# Minibinder variants against a DUF4197 domain-containing protein

The starting design was a 69-residue minibinder that laid two helices against a helical surface of its target, a DUF4197 domain-containing protein from Bacteroidota.

Target sequence: MKKILILSALILGLNFVSHAQSLLSKVGTAAAASTGFDAASLASGIIGKLTPALSLTPAQKPTVTTIVKDFLVQKATIMATQKTDPAAYQSKFGKLFSGLKSKLGTALTVAQLAKFTSLKPATPSASNVLSQLFY

Starting binder: QHLLDELERIGSELEDFLTDLIPNLIDIVKANPNSEAVPRFLNIIREATEILREVRAAKRIVKELKAHQ

Folding the sequences together gives this model.
Amino acid sequence: MKKILILSALILGLNFVSHAQSLLSKVGTAAAASTGFDAASLASGIIGKLTPALSLTPAQKPTVTTIVKDFLVQKATIMATQKTDPAAYQSKFGKLFSGLKSKLGTALTVAQLAKFTSLKPATPSASNVLSQLFY
Amino acid sequence: QHLLDELERIGSELEDFLTDLIPNLIDIVKANPNSEAVPRFLNIIREATEILREVRAAKRIVKELKAHQ
């Protein structure tokens, strides 16, 4: 009885996660097609900089890549707001960034997370792909 | 017991995600009504809305199961 309830809850939980992954994938594809903001490509470039800067292990890289990509997909849905209503953008970005740090905290050591925070560029820069995580 | 708590947590996180996502996608469509991407965004909005309804229904069931433990 309890084992059947446990299995059923796990299956329901997997369905919820699957729906979220499917929606994020569709949003990422639509954003890339419509604006050229390619979250998967940007995440790959960002991981290329984070790996040496944080000394990411091979075990950490897949999880960190997914966390970064999912953040960028969600950011793509609010990017137009930055010009039209900067205060609303800052509020929405702040929520997304807080979630990014929280999820990274589950995948990184305390020292790695502290180092991540220190990587914030002083100003937004098109030549520094890490700007996409902080701005 | 612990699994019902975890399922309620996952459902709440998904509900929070969807309630942020759907208005943001609607804003994109409203800002770009003639874009070739509008049909794609509208389909995603419809799917997200259906999933939100399902999550809310599942959360109610989980809450009832926890109350009858």
């Amino acid at each position: 009885m309890k084992k059947i309830l446990i299995l059923s809850a796990l299956i329901l939980g997997l369905n919820f996660v699957s729906h979220a992954q499917s929606l994020l994938s569709k949003v990422g594809t639509a954003a890339a097609a419509s604006t050229g903001f390619d979250a998967a490509s940007l995440a790959s470039g960002i991981i290329g900089k984070l790996t040496p800067a944080l000394s990411l292990t091979p075990a950490q890289k897949p999880t960190v890549t997914t966390i970064v990509k999912d953040f960028l997909v969600q950011k793509a849905t609010i990017m137009a707001t930055q010009k039209t209503d900067p205060a609303a953008y800052q509020s929405k970005f702040g929520k997304l960034f807080s979630g990014l740090k929280s999820k990274l905290g589950t995948a990184l050591t305390v020292a790695q997370l502290a180092k991540f925070t220190s990587l914030k560029p002083a100003t937004p820069s098109a030549s520094n792909v890490l700007s996409q995580l902080f701005y | 017991q612990h699994l019902l708590d975890e399922l309620e947590r996952i459902g709440s996180e998904l509900e929070d995600f969807l309630t942020d996502l759907i208005p943001n996608l609607i804003d994109i469509v409203k800002a770009n009504p003639n874009s070739e991407a509008v049909p794609r965004f509208l389909n995603i909005i419809r799917e997200a809305t259906e999933i939100l309804r399902e999550v809310r229904a599942a959360k109610r069931i989980v809450k009832e199961l926890k109350a009858h433990q």

Along binder helix 1, L3 met target I6, while L7, I10 and L14 gathered around target F16. Farther along, binder D16 and D20 formed salt bridges with target K95, and binder N24 lay against target T77 and I78, hydrogen-bonding to target K92. On helix 2, binder residues from R40 to A58 followed the target from A30 back to F16.

All structures and outcomes here were computed predictions, not experimental measurements. Each variant was made from, and compared with, the best binder so far, called the reference.

## 1. Position 51

The mutation I to F at position 51 was predicted to improve binding greatly, and this variant became the reference. Binder I51 had rested against target H19 and L23. The phenylalanine kept H19, left L23 and reached target F16 and A20. Its larger aromatic ring probably filled this mostly nonpolar patch better. Elsewhere, binder E47 gained a hydrogen bond to target H19, while binder L7, I10 and L14 lost contact with target L12, F16 and A20, respectively.

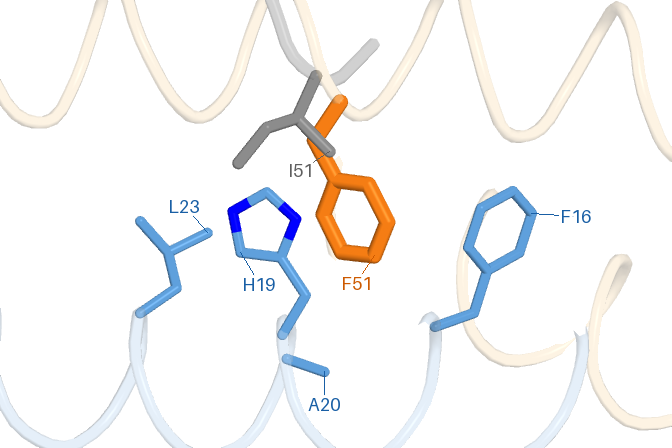
I to F at position 51, with the old side chain in gray, the new one in orange and target F16, H19, A20 and L23 in blue. Only one of the repeated predictions is pictured each time, with dashes for its possible hydrogen bonds; a bond that most other predictions lack is treated as absent in the text.

## 2. Positions 12 and 39

Combining S to D at position 12 with P to N at position 39 left predicted affinity about the same. Neither position touched the target consistently before or after, which probably explained the tolerance. The reference was kept.

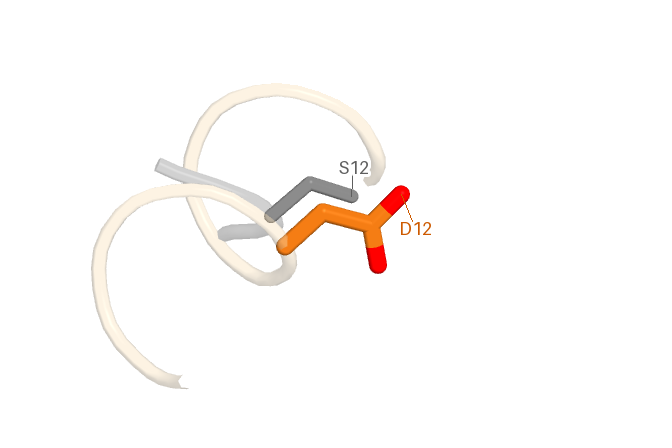
S to D at position 12, with no target residue near enough to be drawn.

## 3. Positions 3 and 41

The variant with L to V at position 3 and F to Y at position 41 came out ahead in the prediction, and both mutations were carried forward. Binder L3 had contacted target I6, and V3 added target A9 and L10. Binder Y41 preserved the ring's contact with target A30 and added a hydrogen bond to target S34, which a phenylalanine side chain cannot form. Either mutation, or both, could have supplied the gain.

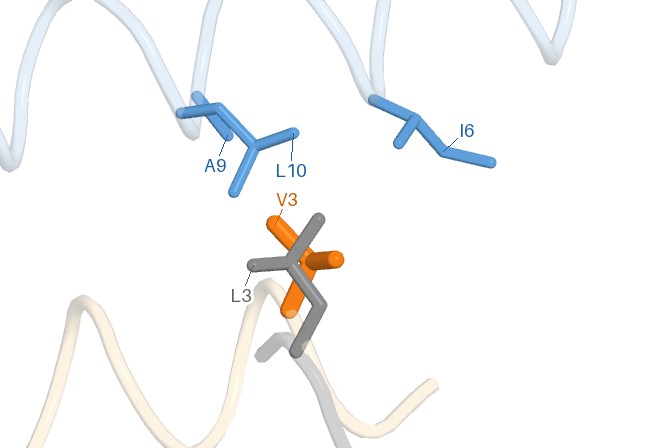
L to V at position 3, beside target I6, A9 and L10.

## 4. Positions 16 and 54

Together, D to N at position 16 and E to D at position 54 were computed to be strongly unfavorable, and neither was kept. Binder D16 had formed a salt bridge with target K95, while binder E54 had only grazed target F16 and H19. The variant could not be placed reliably on the target, so there were no new contacts to explain the decline.

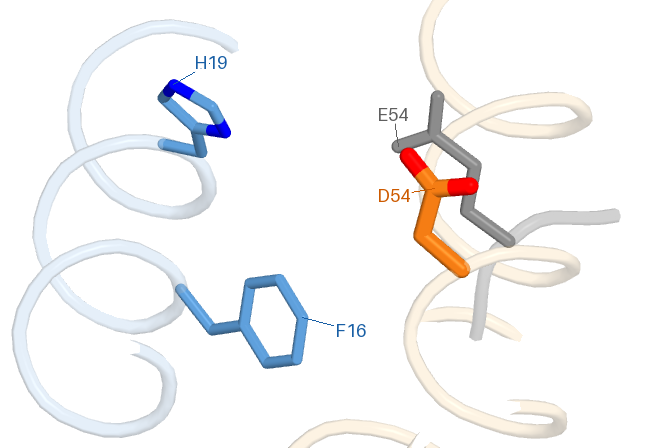
E to D at position 54, near target F16 and H19.

## 5. Positions 3, 17 and 36

With V to P at position 3, F to M at position 17 and E to P at position 36, predicted affinity increased, making this the new reference. Binder P3 retained target I6 but gave up A9 and L10. Binder M17 only brushed target L24 and Q74, where the phenylalanine had been seated, and loop position 36 remained without a lasting contact.

Among the shifts elsewhere, binder I10 reached target G13 and binder E13 formed a salt bridge with target K103, while binder L21 left target L23 and V27. A small resettling of helix 1, or backbone stiffening by proline, might have helped, but no single mutation could be credited.

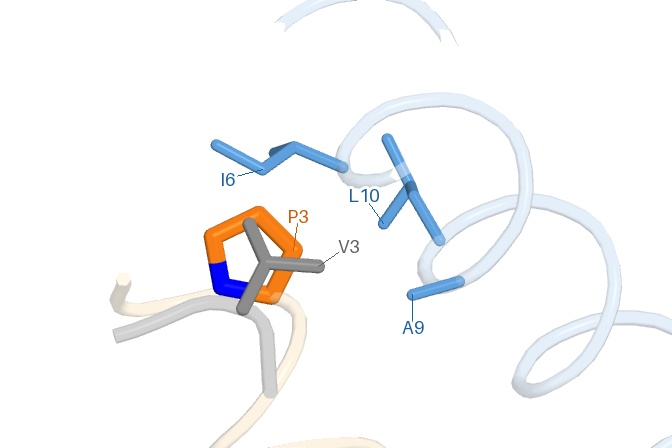
V to P at position 3, beside target I6, A9 and L10.

## 6. Position 16

Changing D to S at position 16 was computed to be roughly neutral, and the reference stood. The salt bridge to target K95 gave way to a marginal contact with the same lysine. That bridge therefore seemed dispensable, perhaps because binder D20 also paired with K95 in the reference. Loss of this charge alone was thus an unlikely explanation for variant 4.

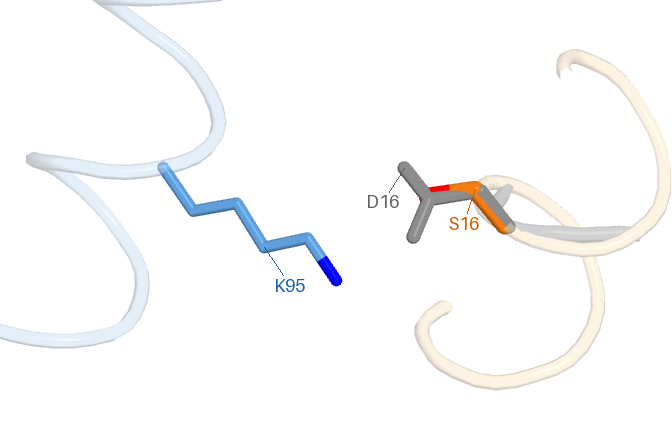
D to S at position 16, next to target K95.

## 7. Positions 16 and 51

Pairing D to W at position 16 with F to H at position 51 was predicted to impair binding severely, and the pair was dropped. In the reference, binder D16 bridged to target K95 and binder F51 lay against target F16, H19 and A20. No dependable bound arrangement emerged for the variant. The more polar histidine may have suited that patch poorly, though the bulky tryptophan could also have interfered.

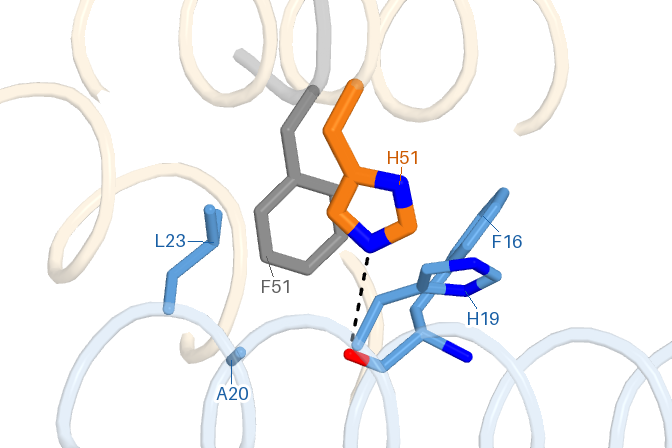
F to H at position 51, among target F16, H19, A20 and L23.

## 8. Positions 3, 16 and 51

The combination of P to L at position 3, D to E at position 16 and F to L at position 51 came out far behind in the prediction and was set aside. Its placement was too uncertain to show what became of the contacts with target I6, K95 and the patch around target F16. Given variant 1, removal of the ring at position 51 was a plausible cause, but it was not isolated.

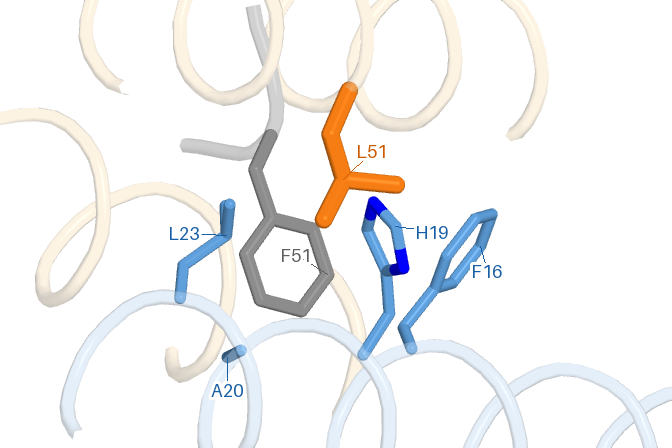
F to L at position 51, among target F16, H19, A20 and L23.

## 9. Positions 3, 7 and 47

After P to K at position 3, L to I at position 7 and E to R at position 47, predicted affinity decreased sharply, so the reference remained. Binder P3 had touched target I6, and binder L7 had met target A9, L12 and F16. Binder E47 had engaged target H19 and L23 and formed a salt bridge with target K26. The variant had no well-defined binding mode. Arginine might have repelled K26, although the other mutations also altered side chains facing a nonpolar surface.

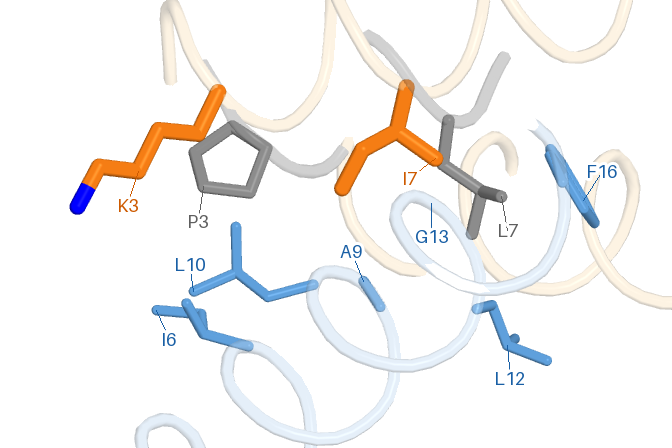
L to I at position 7 and P to K at position 3, along target I6, A9, L10, L12, G13 and F16.

## 10. Position 54

On its own, E to D at position 54 came out about level in the prediction and was not adopted. The glutamate had skimmed target F16 and H19, and the shorter aspartate skimmed only F16, as might be expected at the interface edge. The decline in variant 4 therefore seemed to involve the asparagine at position 16, alone or in combination.

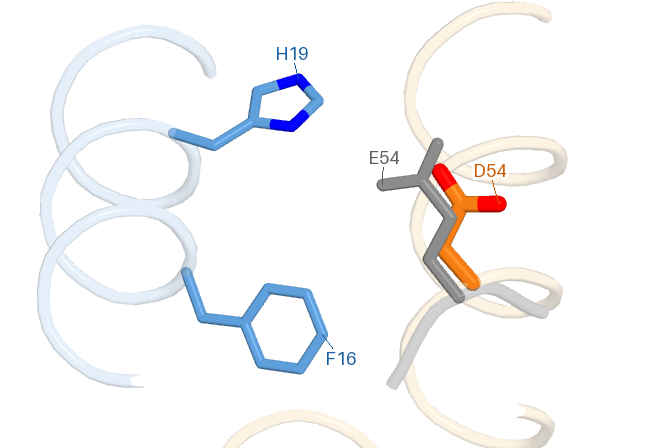
E to D at position 54, near target F16 and H19.

## 11. Positions 14, 24 and 51

The set of L to S at position 14, N to L at position 24 and F to H at position 51 was computed to be highly unfavorable and was discarded. No trustworthy complex was obtained. Serine removed a hydrophobic side chain facing target F16 and A20, leucine lacked the amide that hydrogen-bonded to target K92, and histidine again put a more polar ring by target F16 and H19. Any of these could have contributed.

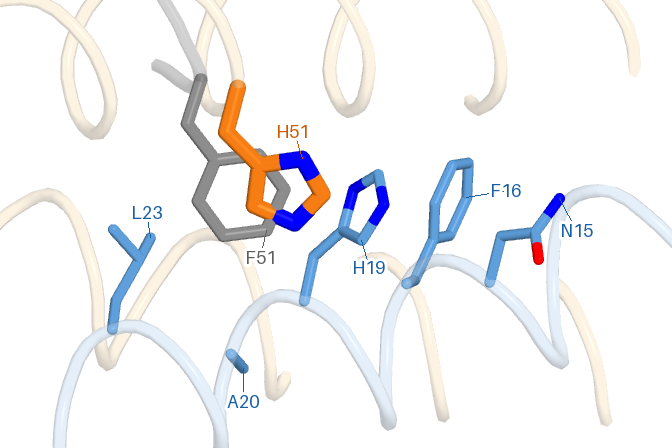
F to H at position 51, with target N15, F16, H19, A20 and L23.

## 12. Positions 16 and 40

Introducing D to E at position 16 and R to Q at position 40 made little difference to predicted binding, and the reference was retained. Binder E16 preserved the salt bridge with target K95 and also lay against that side chain. Binder Q40 stayed on target A30 but lacked the arginine's hydrogen bond to the backbone of target T29. That bond appeared nonessential, unless the two mutations offset each other.

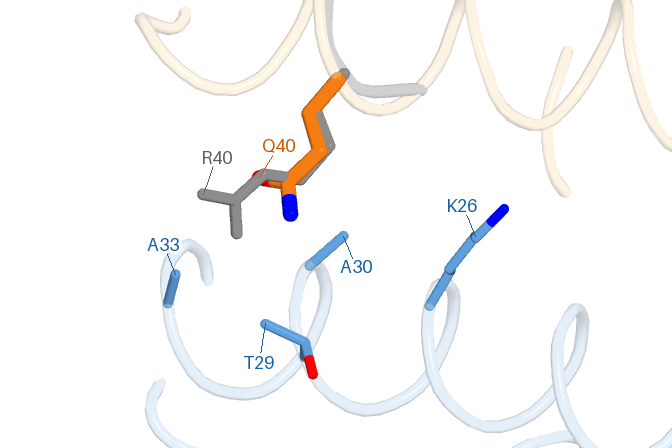
R to Q at position 40, beside target K26, T29, A30 and A33.

## 13. Position 47

The mutation E to K at position 47 was predicted to impair binding greatly and was not kept. The glutamate had touched target H19 and L23, hydrogen-bonded to H19 and paired with target K26. The lysine made only a glancing contact with K26. Farther away, binder L7 lost target F16 and binder E13 lost its bridge to target K103. Placing a positive charge beside K26 was the likely problem, consistent with the arginine in variant 9.

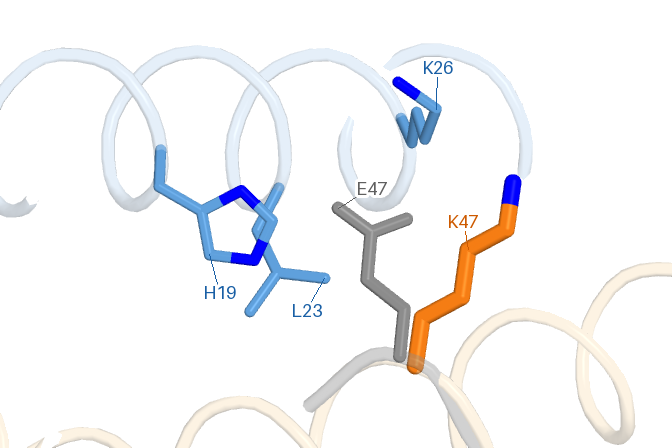
E to K at position 47, facing target H19, L23 and K26.

## 14. Positions 14 and 48

With L to F at position 14 and A to R at position 48, the variant came out far behind in the prediction, leaving the reference in place. Binder L14 had nestled against target F16 and A20, and binder A48 against target L23. The new complex was too uncertain to interpret. Both mutations added bulk, and arginine also brought charge to a nonpolar contact, so crowding or charge burial were possible causes.

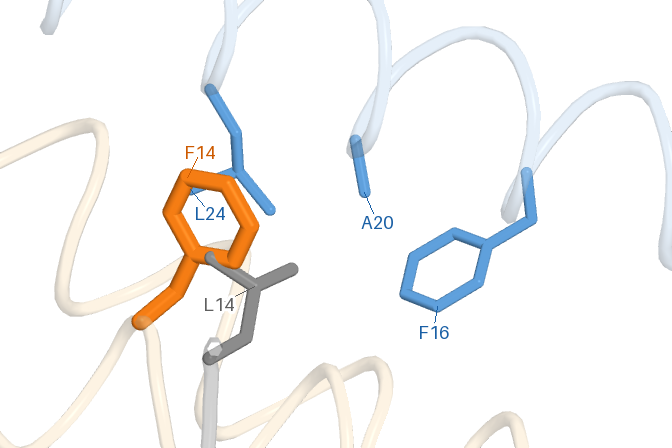
L to F at position 14, near target F16, A20 and L24.

## 15. Position 24

Changing N to M at position 24 decreased predicted affinity steeply, and the mutation was dropped. Methionine still lay against target T77 and I78 and touched target K92, but the asparagine's hydrogen bond to K92 was gone. This site appeared to prefer a compact polar amide to a longer nonpolar chain, which also fitted the leucine in variant 11.

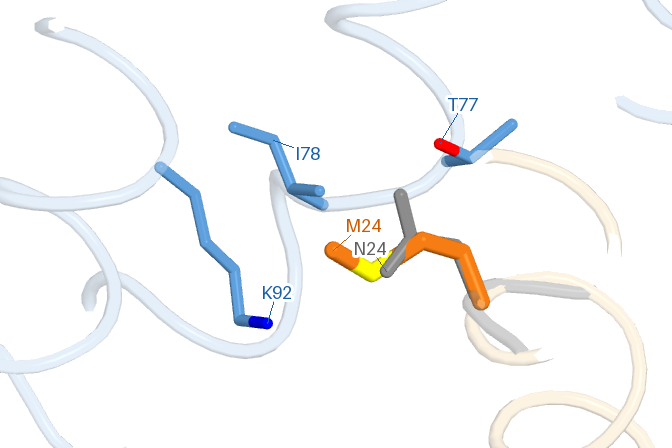
N to M at position 24, beside target T77, I78 and K92.

## 16. Positions 13, 20 and 24

Combining E to L at position 13, D to E at position 20 and N to M at position 24 was computed to be very unfavorable, so the reference held. The binder shifted on the target. Position 13 exchanged its bridge to target K103 for contacts with target L24 and Q74. Position 20 left target K95 to pair with target K92 and touch target T77 and I78, while binder M24 retained only T77.

Binder M17 reached target V27 and binder Y41 hydrogen-bonded to the backbone of target A31, but binder P3 lost target I6 and binder L7 lost target A9 and L12. The methionine at position 24, already costly alone, might have been enough to cause the decline.

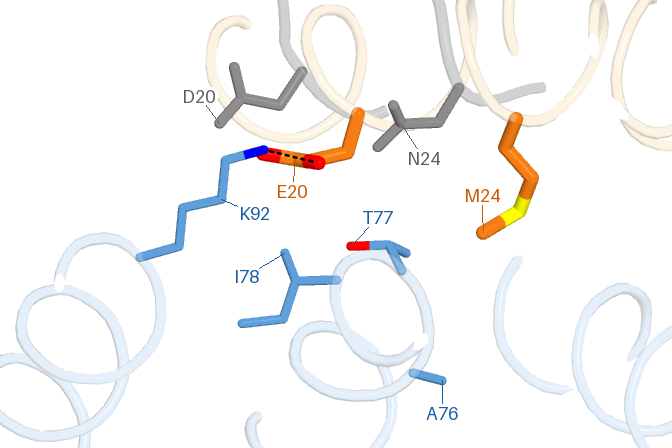
D to E at position 20 and N to M at position 24, with the old binder laid onto the new pose beside target A76, T77, I78 and K92.

## 17. Position 47

The mutation E to S at position 47 left predicted affinity essentially unchanged and was not carried forward. Serine gave up the hydrogen bond to target H19 and the salt bridge to target K26, keeping only a faint contact with target L23. Those polar bonds thus seemed expendable, suggesting that the penalty in variant 13 came from introducing lysine rather than from removing glutamate.

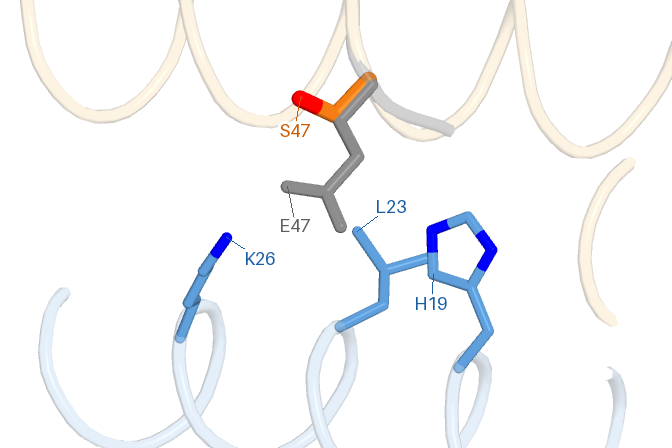
E to S at position 47, facing target H19, L23 and K26.

## The resulting design and what the predictions favored

Variant 5 was the best overall and came out far ahead of the starting design in the prediction, with a confidently modelled interface. It differed from the start by L to P at position 3, F to M at position 17, E to P at position 36, F to Y at position 41 and I to F at position 51.

Final binder: QHPLDELERIGSELEDMLTDLIPNLIDIVKANPNSPAVPRYLNIIREATEFLREVRAAKRIVKELKAHQ

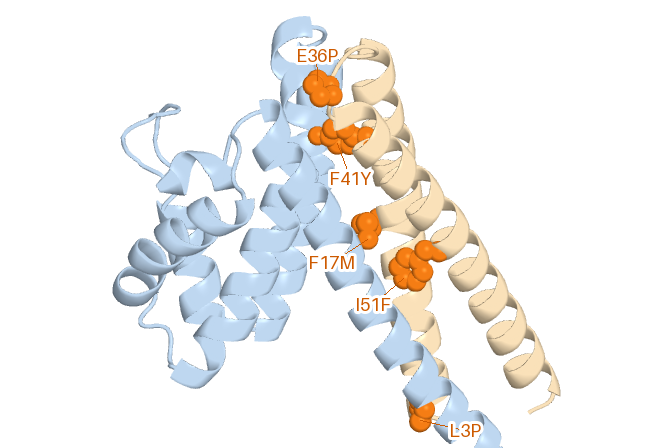
The whole final complex, with the target in pale blue, the binder in pale orange and the side chains that differ from the start as orange spheres.

The predictions favored a hydrophobic binder face along the target helix bearing F16, A20 and L23. Phenylalanine at binder position 51 had the clearest support, with binder L7, L14, I44, A48, V55 and A58 extending the nonpolar surface. At binder position 24, they favored asparagine, a compact hydrogen-bonding partner for target K92. Binder Y41, which bonded to target S34, was supported only as part of a combination, as were binder P3, M17 and P36.

Individual salt bridges seemed less important: binder position 47 accepted glutamate or serine, and position 16 accepted serine or either acidic residue. The clearest things to avoid were a positive charge at position 47 and a long nonpolar side chain at position 24. Replacing binder F51 with histidine or leucine, changing binder L14, placing arginine at position 48, or putting asparagine or tryptophan at position 16 also accompanied large predicted losses, though only alongside other mutations.